Mutating a nanobody against the ribosomal silencing factor RsfS

The target, RsfS from Candidatus Stercoripulliclostridium: MEALALTELIYKVLDDKQGGDIEVVELGQSEIADYFVIATGKNFNHVRALAEEVEDKLAAQGVLATRREGLREGRWVVIDYDNVIVHIFSADTREFYCLEKLWKSRNTKSASDSKSE

The starting nanobody, numbered sequentially along its chain: QVQLVESGGGLVQPGGSLRLSCAASGFTISSYFVNWYRQVPGQGLEWVTSIGEDGSTAYADSVKGRFTVSRDNPKSTVSLQMNSLKPEDTGVYYCMAVNLYRPGDEHWGQGTQVTVSS

Here is the predicted structure of the unmutated complex.
């Protein structure tokens, strides 16, 4: 599945499962991935449920994660689909790491292209 | 022997400058995001700034325009230049290196005290 199409599927799955503050970050020339998808769960159970739902729905489409980390703790789950990385945080953890502020700085370069606003 | 060590703290007058350093050994800092936090006595940690593996940066509003973070991957260091220091900047400053692919794969320094007082 193409990276953007995968990103859109993941967004919808998270949104349908009541994920909060869902952000898609296009990484451009990042060596890490093409996109991050970032969401917030209400508590550790919801974080785990969001992660499991993403994996279940994507597996039904024949898309399997290369790697998954952090599921047991339910504070920061990473699901690696190679060119798309899913980050699911508790609210406190998301605020603590402030990762999207850094990626918004990168996306300021993308947002200066502005045609998709 | 994984270590992250801060240095460069001290006592400085308001309006002065300090340069903090965060040195990594035993791991490759080049693939890590590095965050600086500060802790004021009796309060929680406050995020100050981040620098990504690609050199991109972000700053808290309270320090924007005064602080500059940079990295030197060959030397495995991150530096925080703090200018126009205010008493409100007083606290223990921690650097933290985090791997975005592995939750819990993070390394913390022990902190360095910055005191801004006349």
């Amino acid at each position: 599945m193409e990276a953007l199409a995968l990103t859109e599927l993941i967004y919808k799955v998270l949104d349908d499962k009541q994920g909060g503050d869902i952000e898609v970050v296009e990484l451009g020339q990042s060596e890490i991935a093409d996109y991050f998808v970032i969401a917030t769960g209400k508590n550790f159970n919801h974080v785990r449920a969001l992660a499991e739902e993403v994996e279940d729905k994507l597996a039904a489409q024949g898309v399997l994660a290369t790697r998954r980390e952090g599921l047991r703790e339910g504070r920061w789950v990473v699901i690696d689909y190679d060119n798309v990385i899913v980050h699911i945080f508790s609210a406190d953890t998301r605020e603590f790491y402030c990762l999207e502020k850094l990626w918004k700085s990168r996306n300021t370069k993308s947002a200066s292209d502005s045609k998709s606003e | 022997q994984v270590q992250l060590v801060e240095s460069g703290g001290g006592l400085v007058q308001p309006g002065g400058s300090l340069r903090l350093s965060c040195a990594a050994s035993g791991f490759t800092i080049s693939s890590y995001f590095v965050n600086w936090y500060r802790q004021v006595p009796g309060q929680g940690l406050e995020w100050v700034t981040s620098i990504g593996e690609d050199g991109s940066t972000a700053y808290a509003d309270s320090v924007k325009g005064r602080f500059t973070v940079s990295r030197d991957n060959p030397k495995s260091t991150v530096s925080l230049q703090m200018n126009s220091l205010k008493p409100e900047d007083t606290g223990v400053y921690y650097c933290m290196a985090v791997n975005l692919y592995r939750p819990g794969d993070e390394h913390w320094g022990q902190g360095t005290q910055v005191t801004v007082s006349s």

The site on RsfS combines a helical stretch (F96, Y97, L99, K101, L102, W103), a strand surface (F36, R67, E69, W76, V78, H87) and loop residues including S30 to I32. The nanobody's CDR3 lies across the strands, while CDR1, CDR2 and the framework mainly meet the helical stretch. All structures and binding effects here are computed, and none is measured. Each trial is compared with the baseline, the best design so far, which stays in place unless a trial improves on it.

Trial 1 makes M96S in CDR3, where the methionine rests against the target's Y97. Predicted affinity decreases. The variant has no reliable modelled pose, but serine is probably too short and polar to cover that aromatic ring.

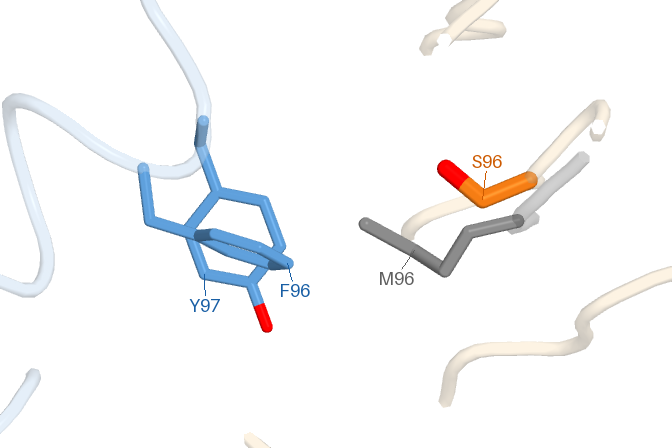
M96S near the target's F96 and Y97, with the old side chain gray, the new one orange and target residues blue. Here and below, any dashes link polar atoms that lie close in one sampled model; the text counts only contacts that most of the models share.

Trial 2 combines G52R, D54T and T57Y in CDR2. The glycine grazes the target's L102 and R106, the aspartate forms a salt bridge with R106, and the threonine's backbone hydrogen-bonds to the target's S105. The variant is predicted to bind much worse, and its placement is uncertain. Trading an acid for a nearby arginine could repel R106, though no single mutation can be blamed.

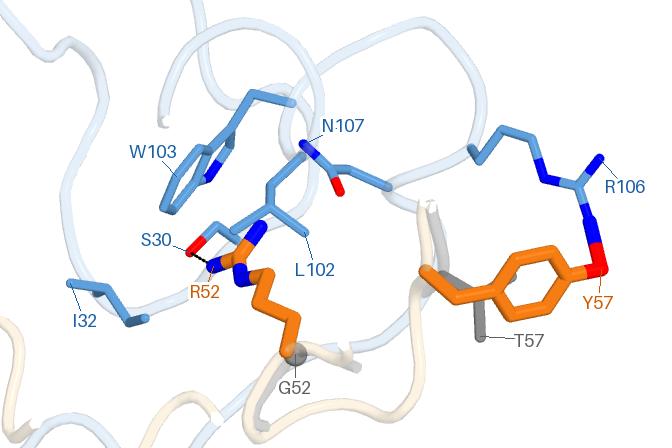
G52R and T57Y near the target's L102, W103 and R106.

Trial 3 brings together G52Y, M96V and L100F. Binder G52 and M96 sit as before, and L100 in CDR3 lies against the target's F36, W76 and L99. Predicted binding weakens. The phenylalanine additionally reaches the target's H87, F89 and W103, and the tyrosine meets L102, but the valine has no lasting contact. Shortening binder position 96 may again be the cost.

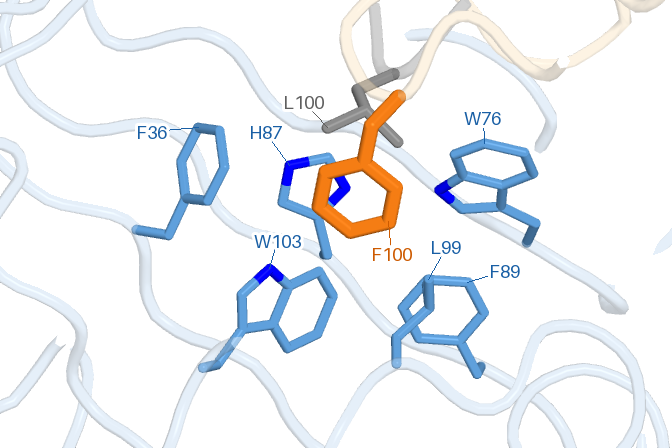
L100F among the target's F36, W76, H87, F89, L99 and W103.

Trial 4 makes P103L in CDR3, replacing a proline that lies over the target's E69, G70, W76 and V78. Predicted affinity is essentially unchanged. Leucine covers most of that surface and, unlike proline, has a backbone NH to donate, plausibly explaining a new backbone hydrogen bond to E69. Meanwhile binder Y101 loses its packing against the target's R67, so gains and losses may cancel.

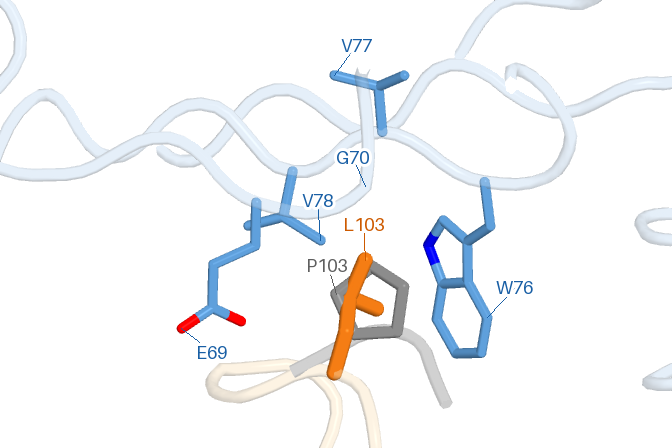
P103L beside the target's E69, G70, W76 and V78.

Trial 5 combines S50K, L100A and P103Y. S50 in CDR2 touches the target's L102, while binder L100 and P103 cover the strand surface around the target's W76. Predicted affinity decreases sharply, and no dependable pose emerges. Alanine could leave a hydrophobic hollow unfilled, or lysine could put a charge against L102; the trial cannot separate these.

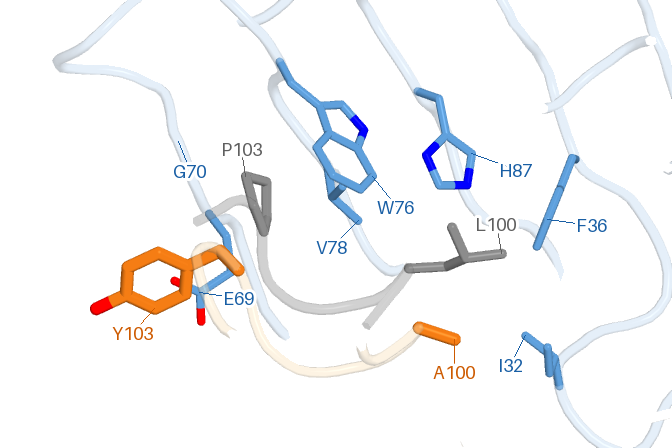
P103Y and L100A laid onto the earlier design's pose, near the target's F36, E69 and W76.

Trial 6 replaces the same proline over the target's strands, this time with P103R. The variant is predicted to bind about as well as the baseline. Arginine keeps contact with the target's E69, G70 and W76 and makes hydrogen bonds to E69 and W76. That both leucine and arginine fit suggests a fairly exposed position.

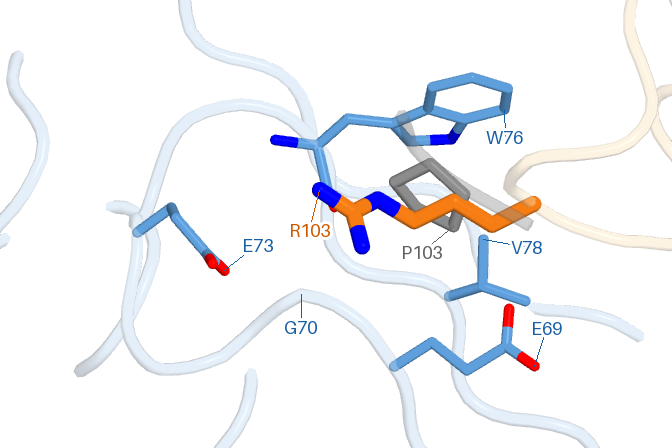
P103R near the target's E69, G70, E73 and W76.

Trial 7 makes N35W in CDR1, where the asparagine hydrogen-bonds to the backbone of the target's Y97. Predicted affinity increases, and this becomes the baseline. Tryptophan, whose ring NH is also a donor, keeps the bond and adds packing against Y97. The pose shifts too: binder L100 gains the target's H87, while binder V98 leaves Y97. The benefit may therefore come from repositioning as much as from the ring.

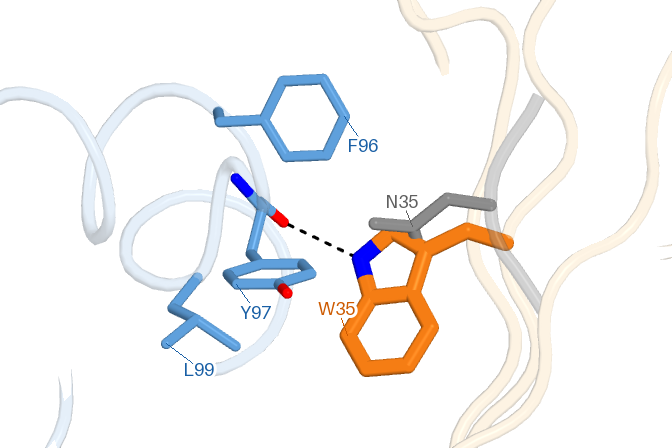
N35W beside the target's F96, Y97 and L99.

Trial 8 makes V98F in CDR3, enlarging a valine that touches the target's W76. Binding is predicted to be much worse. With no trustworthy pose, the contacts offer no explanation; perhaps the ring cannot be accommodated in this baseline's arrangement.

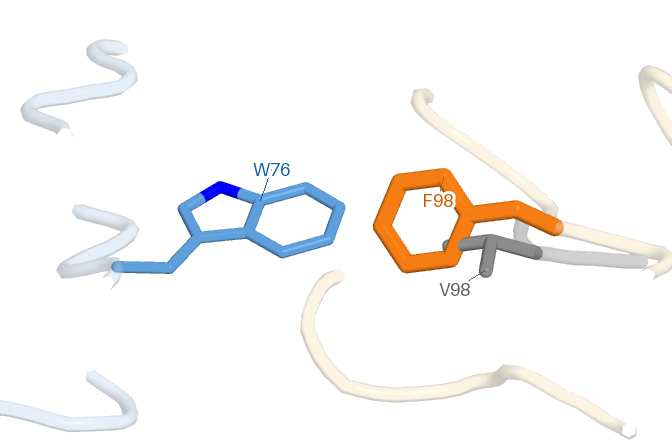
V98F beside the target's W76.

Trial 9 makes S31V in CDR1, where the serine only brushes the target's I32. Predicted affinity decreases. Valine does settle against I32, so the contacts leave the loss unexplained. An added hydrophobic contact is no guarantee of improvement.

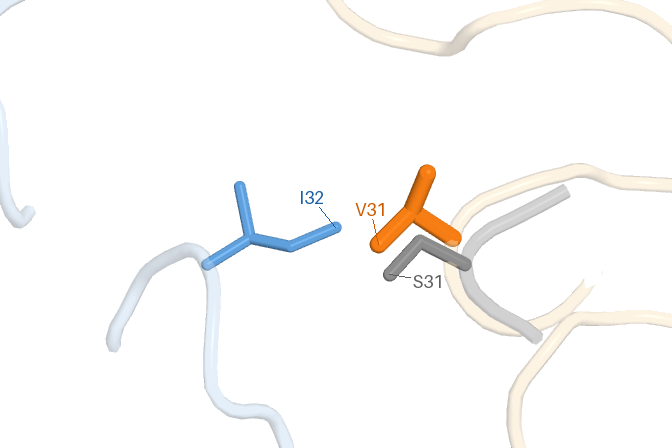
S31V beside the target's I32.

Trial 10 combines E53L, A58L and P103R. In CDR2, E53 forms a salt bridge with the target's R106, and A58 sits against its K101 and L102. The proline now touches the target's V78 and bonds to R67 through its backbone. The variant is predicted to bind far worse and cannot be placed reliably. P103R was neutral in the earlier baseline, so suspicion falls on the lost charge pair or crowding at binder position 58.

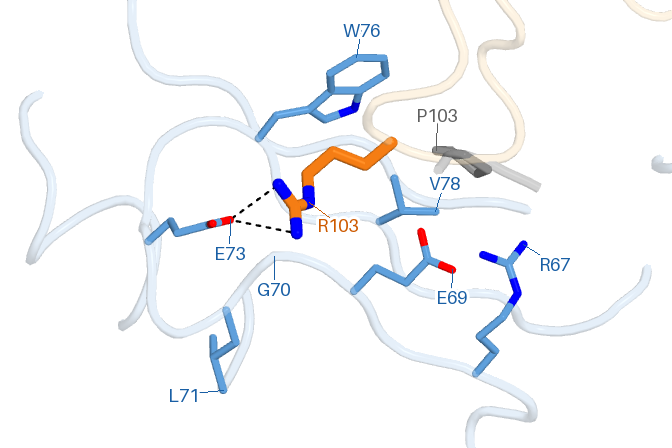
P103R near the target's R67, E69, W76 and V78.

Trial 11 combines D54E, S56N and V98F. Binder D54 pairs with the target's R106, S56 skims its L102, S105 and R106, and V98 touches its W76. Predicted affinity increases, and all three mutations enter the baseline. In a shifted pose, the longer glutamate hydrogen-bonds to the target's S30 and E31 backbone and lies against I32. The asparagine bonds to the backbone of L102, and the phenylalanine spans W76 and Y97. The salt bridges to R106 are gone. Since V98F alone was so costly, the CDR2 pair apparently supports an arrangement that accommodates the ring.

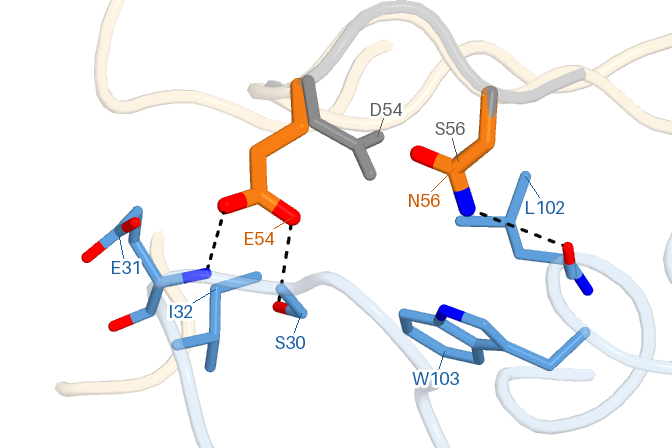
D54E and S56N near the target's S30, E31, I32 and L102, with the old binder laid onto the new pose.

Trial 12 makes L100R, replacing the leucine nestled among the target's F36, W76, H87 and L99. Predicted affinity falls steeply, leaving no credible pose. Burying a charge among these largely nonpolar side chains is probably expensive.

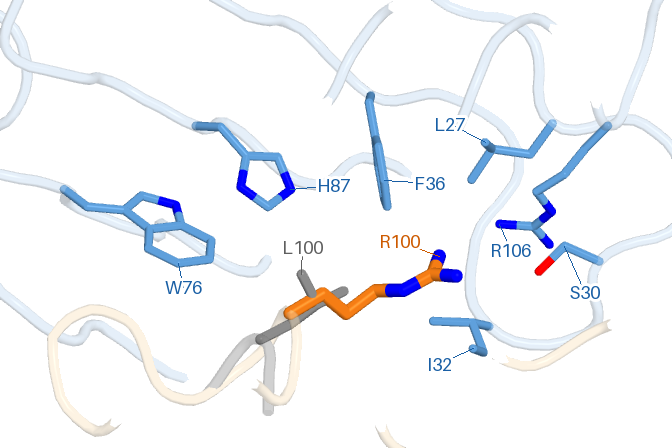
L100R near the target's I32, F36, W76 and H87.

Trial 13 combines F33Y, F98V and P103Y. F33 in CDR1 touches the target's I32, L102 and W103; binder F98 spans W76 and Y97, and the proline covers E69, W76 and V78. This design is predicted to bind much worse. Binder Y103 keeps the proline's partners, but Y33 retains only L102, V98 retains only W76, and E54 loses its bond to the target's S30. Thinner hydrophobic packing is a plausible cause, though no mutation is isolated.

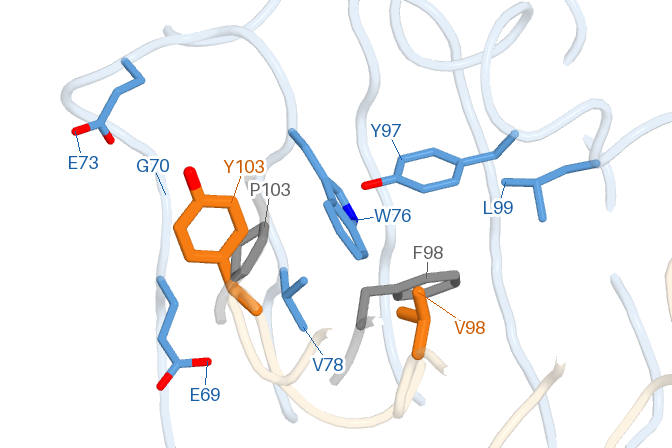
P103Y and F98V near the target's E69, W76, V78 and Y97.

Trial 14 combines E54R, N56Y and Y101A. Binder E54 holds the target's S30 loop and N56 its L102 backbone, while Y101 in CDR3 leans on the target's R67 and hydrogen-bonds to D80. A large decrease in predicted affinity follows, with no settled pose. Each mutation replaces a hydrogen-bonding side chain, so the damage may be shared.

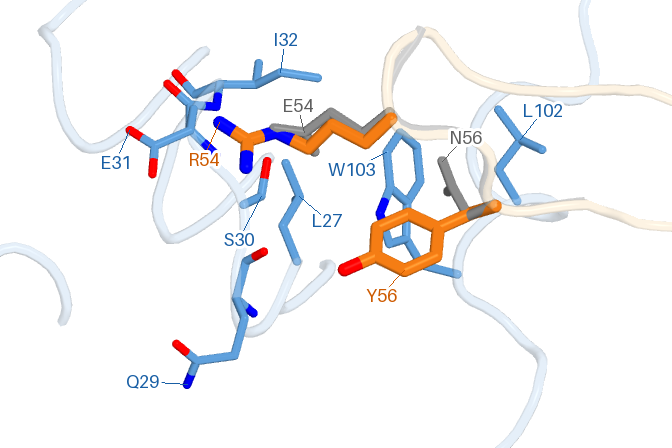
E54R and N56Y laid onto the earlier design's pose, near the target's S30, E31, I32 and L102.

Trial 15 makes Y101S alone, changing the tyrosine that meets the target's R67 and D80. The variant is predicted to bind worse. Serine hydrogen-bonds to R67, but that apparently cannot replace the ring's broad packing and its reach to D80.

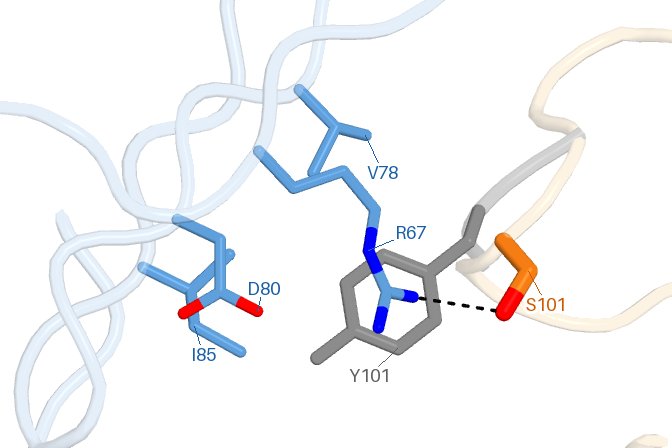
Y101S near the target's R67, V78, D80 and I85.

Trial 16 makes E54G, removing the side chain that engages the target's S30, E31 and I32. Predicted affinity decreases greatly. Glycine holds no persistent contact and may also loosen CDR2. This single mutation supports the glutamate as an anchor, probably because its carboxylate accepts hydrogen bonds from the target loop.

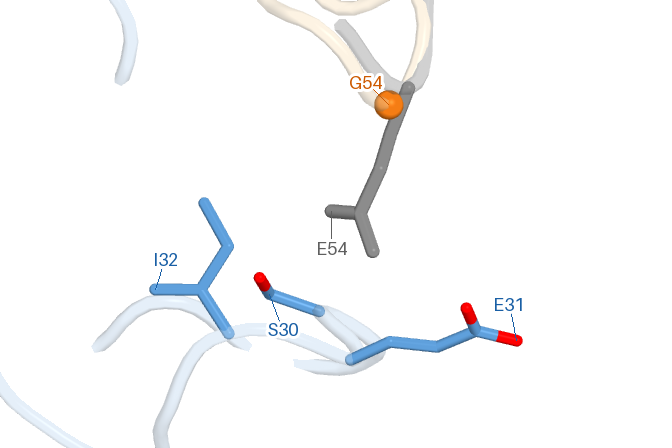
E54G beside the target's S30, E31 and I32.

Trial 17 combines S50I, I51L and P103K. Binder S50 touches the target's L102, I51 scarcely reaches it, and the proline covers the target's E69, W76 and V78. Binding is predicted to be far worse. The new isoleucine and lysine keep their predecessors' partners, but the leucine makes no stable contact, and binder E54 loses its bond to the target's S30. Altered packing at the base of CDR2 may displace that anchor.

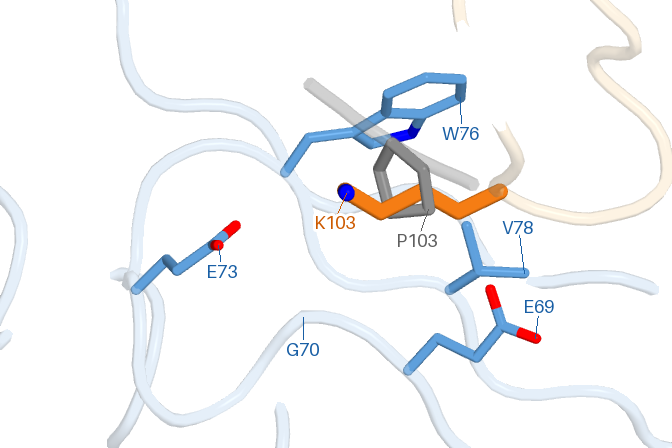
P103K near the target's E69, G70, W76 and V78.

Trial 18 makes A58G, trimming the methyl group that rests on the target's K101 and L102. Predicted affinity decreases. Glycine only glances off those residues, suggesting that even this small piece of nonpolar packing matters.

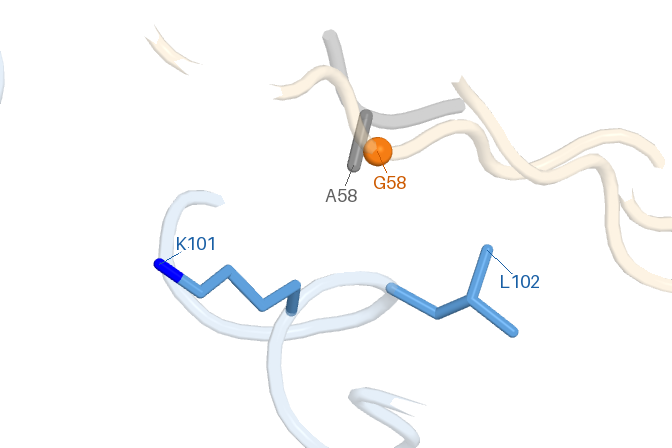
A58G beside the target's K101 and L102.

Trial 19 makes W35N, restoring the original asparagine. The tryptophan bonds to the backbone of the target's Y97 and presses against Y97, L99 and L102. The variant is predicted to bind far better and becomes the baseline. Asparagine keeps the hydrogen bond, and binder L100 gains a backbone bond to the target's R67. The bulk that helped beside binder V98 may crowd the interface once F98 also reaches Y97, so an early gain is worth retesting after its surroundings change.

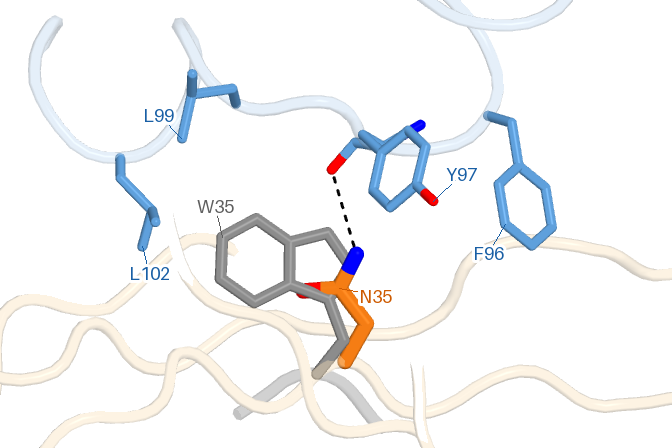
W35N near the target's F96, Y97, L99 and L102.

The best design overall comes from trial 19. It differs from the start by D54E, S56N and V98F, has a confidently modelled interface and is predicted to bind far better.

Its sequence is: QVQLVESGGGLVQPGGSLRLSCAASGFTISSYFVNWYRQVPGQGLEWVTSIGEEGNTAYADSVKGRFTVSRDNPKSTVSLQMNSLKPEDTGVYYCMAFNLYRPGDEHWGQGTQVTVSS

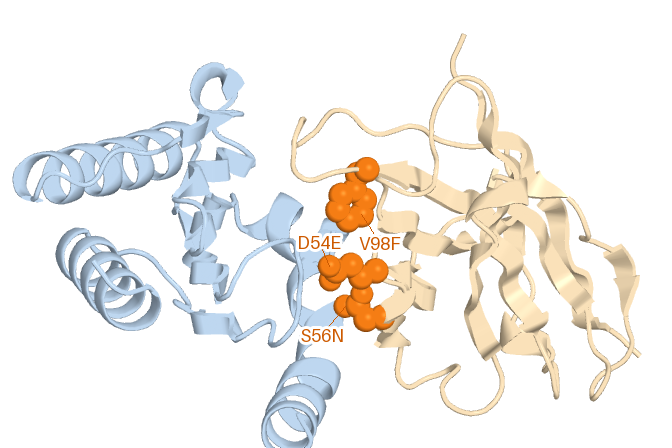
The whole final complex, with the target pale blue, the binder pale orange and side chains that differ from the start as orange spheres.

For this target, the predictions favor a hydrophobic core. Binder L100 fills the space among the target's F36, W76, H87 and L99, F98 bridges W76 and Y97, and M96 covers F96 and Y97. Binder F33 and the small A58 meet the target's L102. Framework Y37, W47 and W108 contact the helical stretch too, but were never varied.

Around that core, the predictions favor polar side chains with the right reach: glutamate at binder position 54 for the target's S30 loop, and asparagines at 35 and 56 for the backbones of its Y97 and L102. The case for N56 and F98 rests on their combination with E54. Binder position 101 prefers tyrosine to serine against the target's R67, while 103 tolerates leucine or arginine in the starting design.

The predictions argue against a charge at binder position 100, against shrinking 54, 58, 96 or 101, against valine at 31, and against pairing tryptophan at 35 with phenylalanine at 98.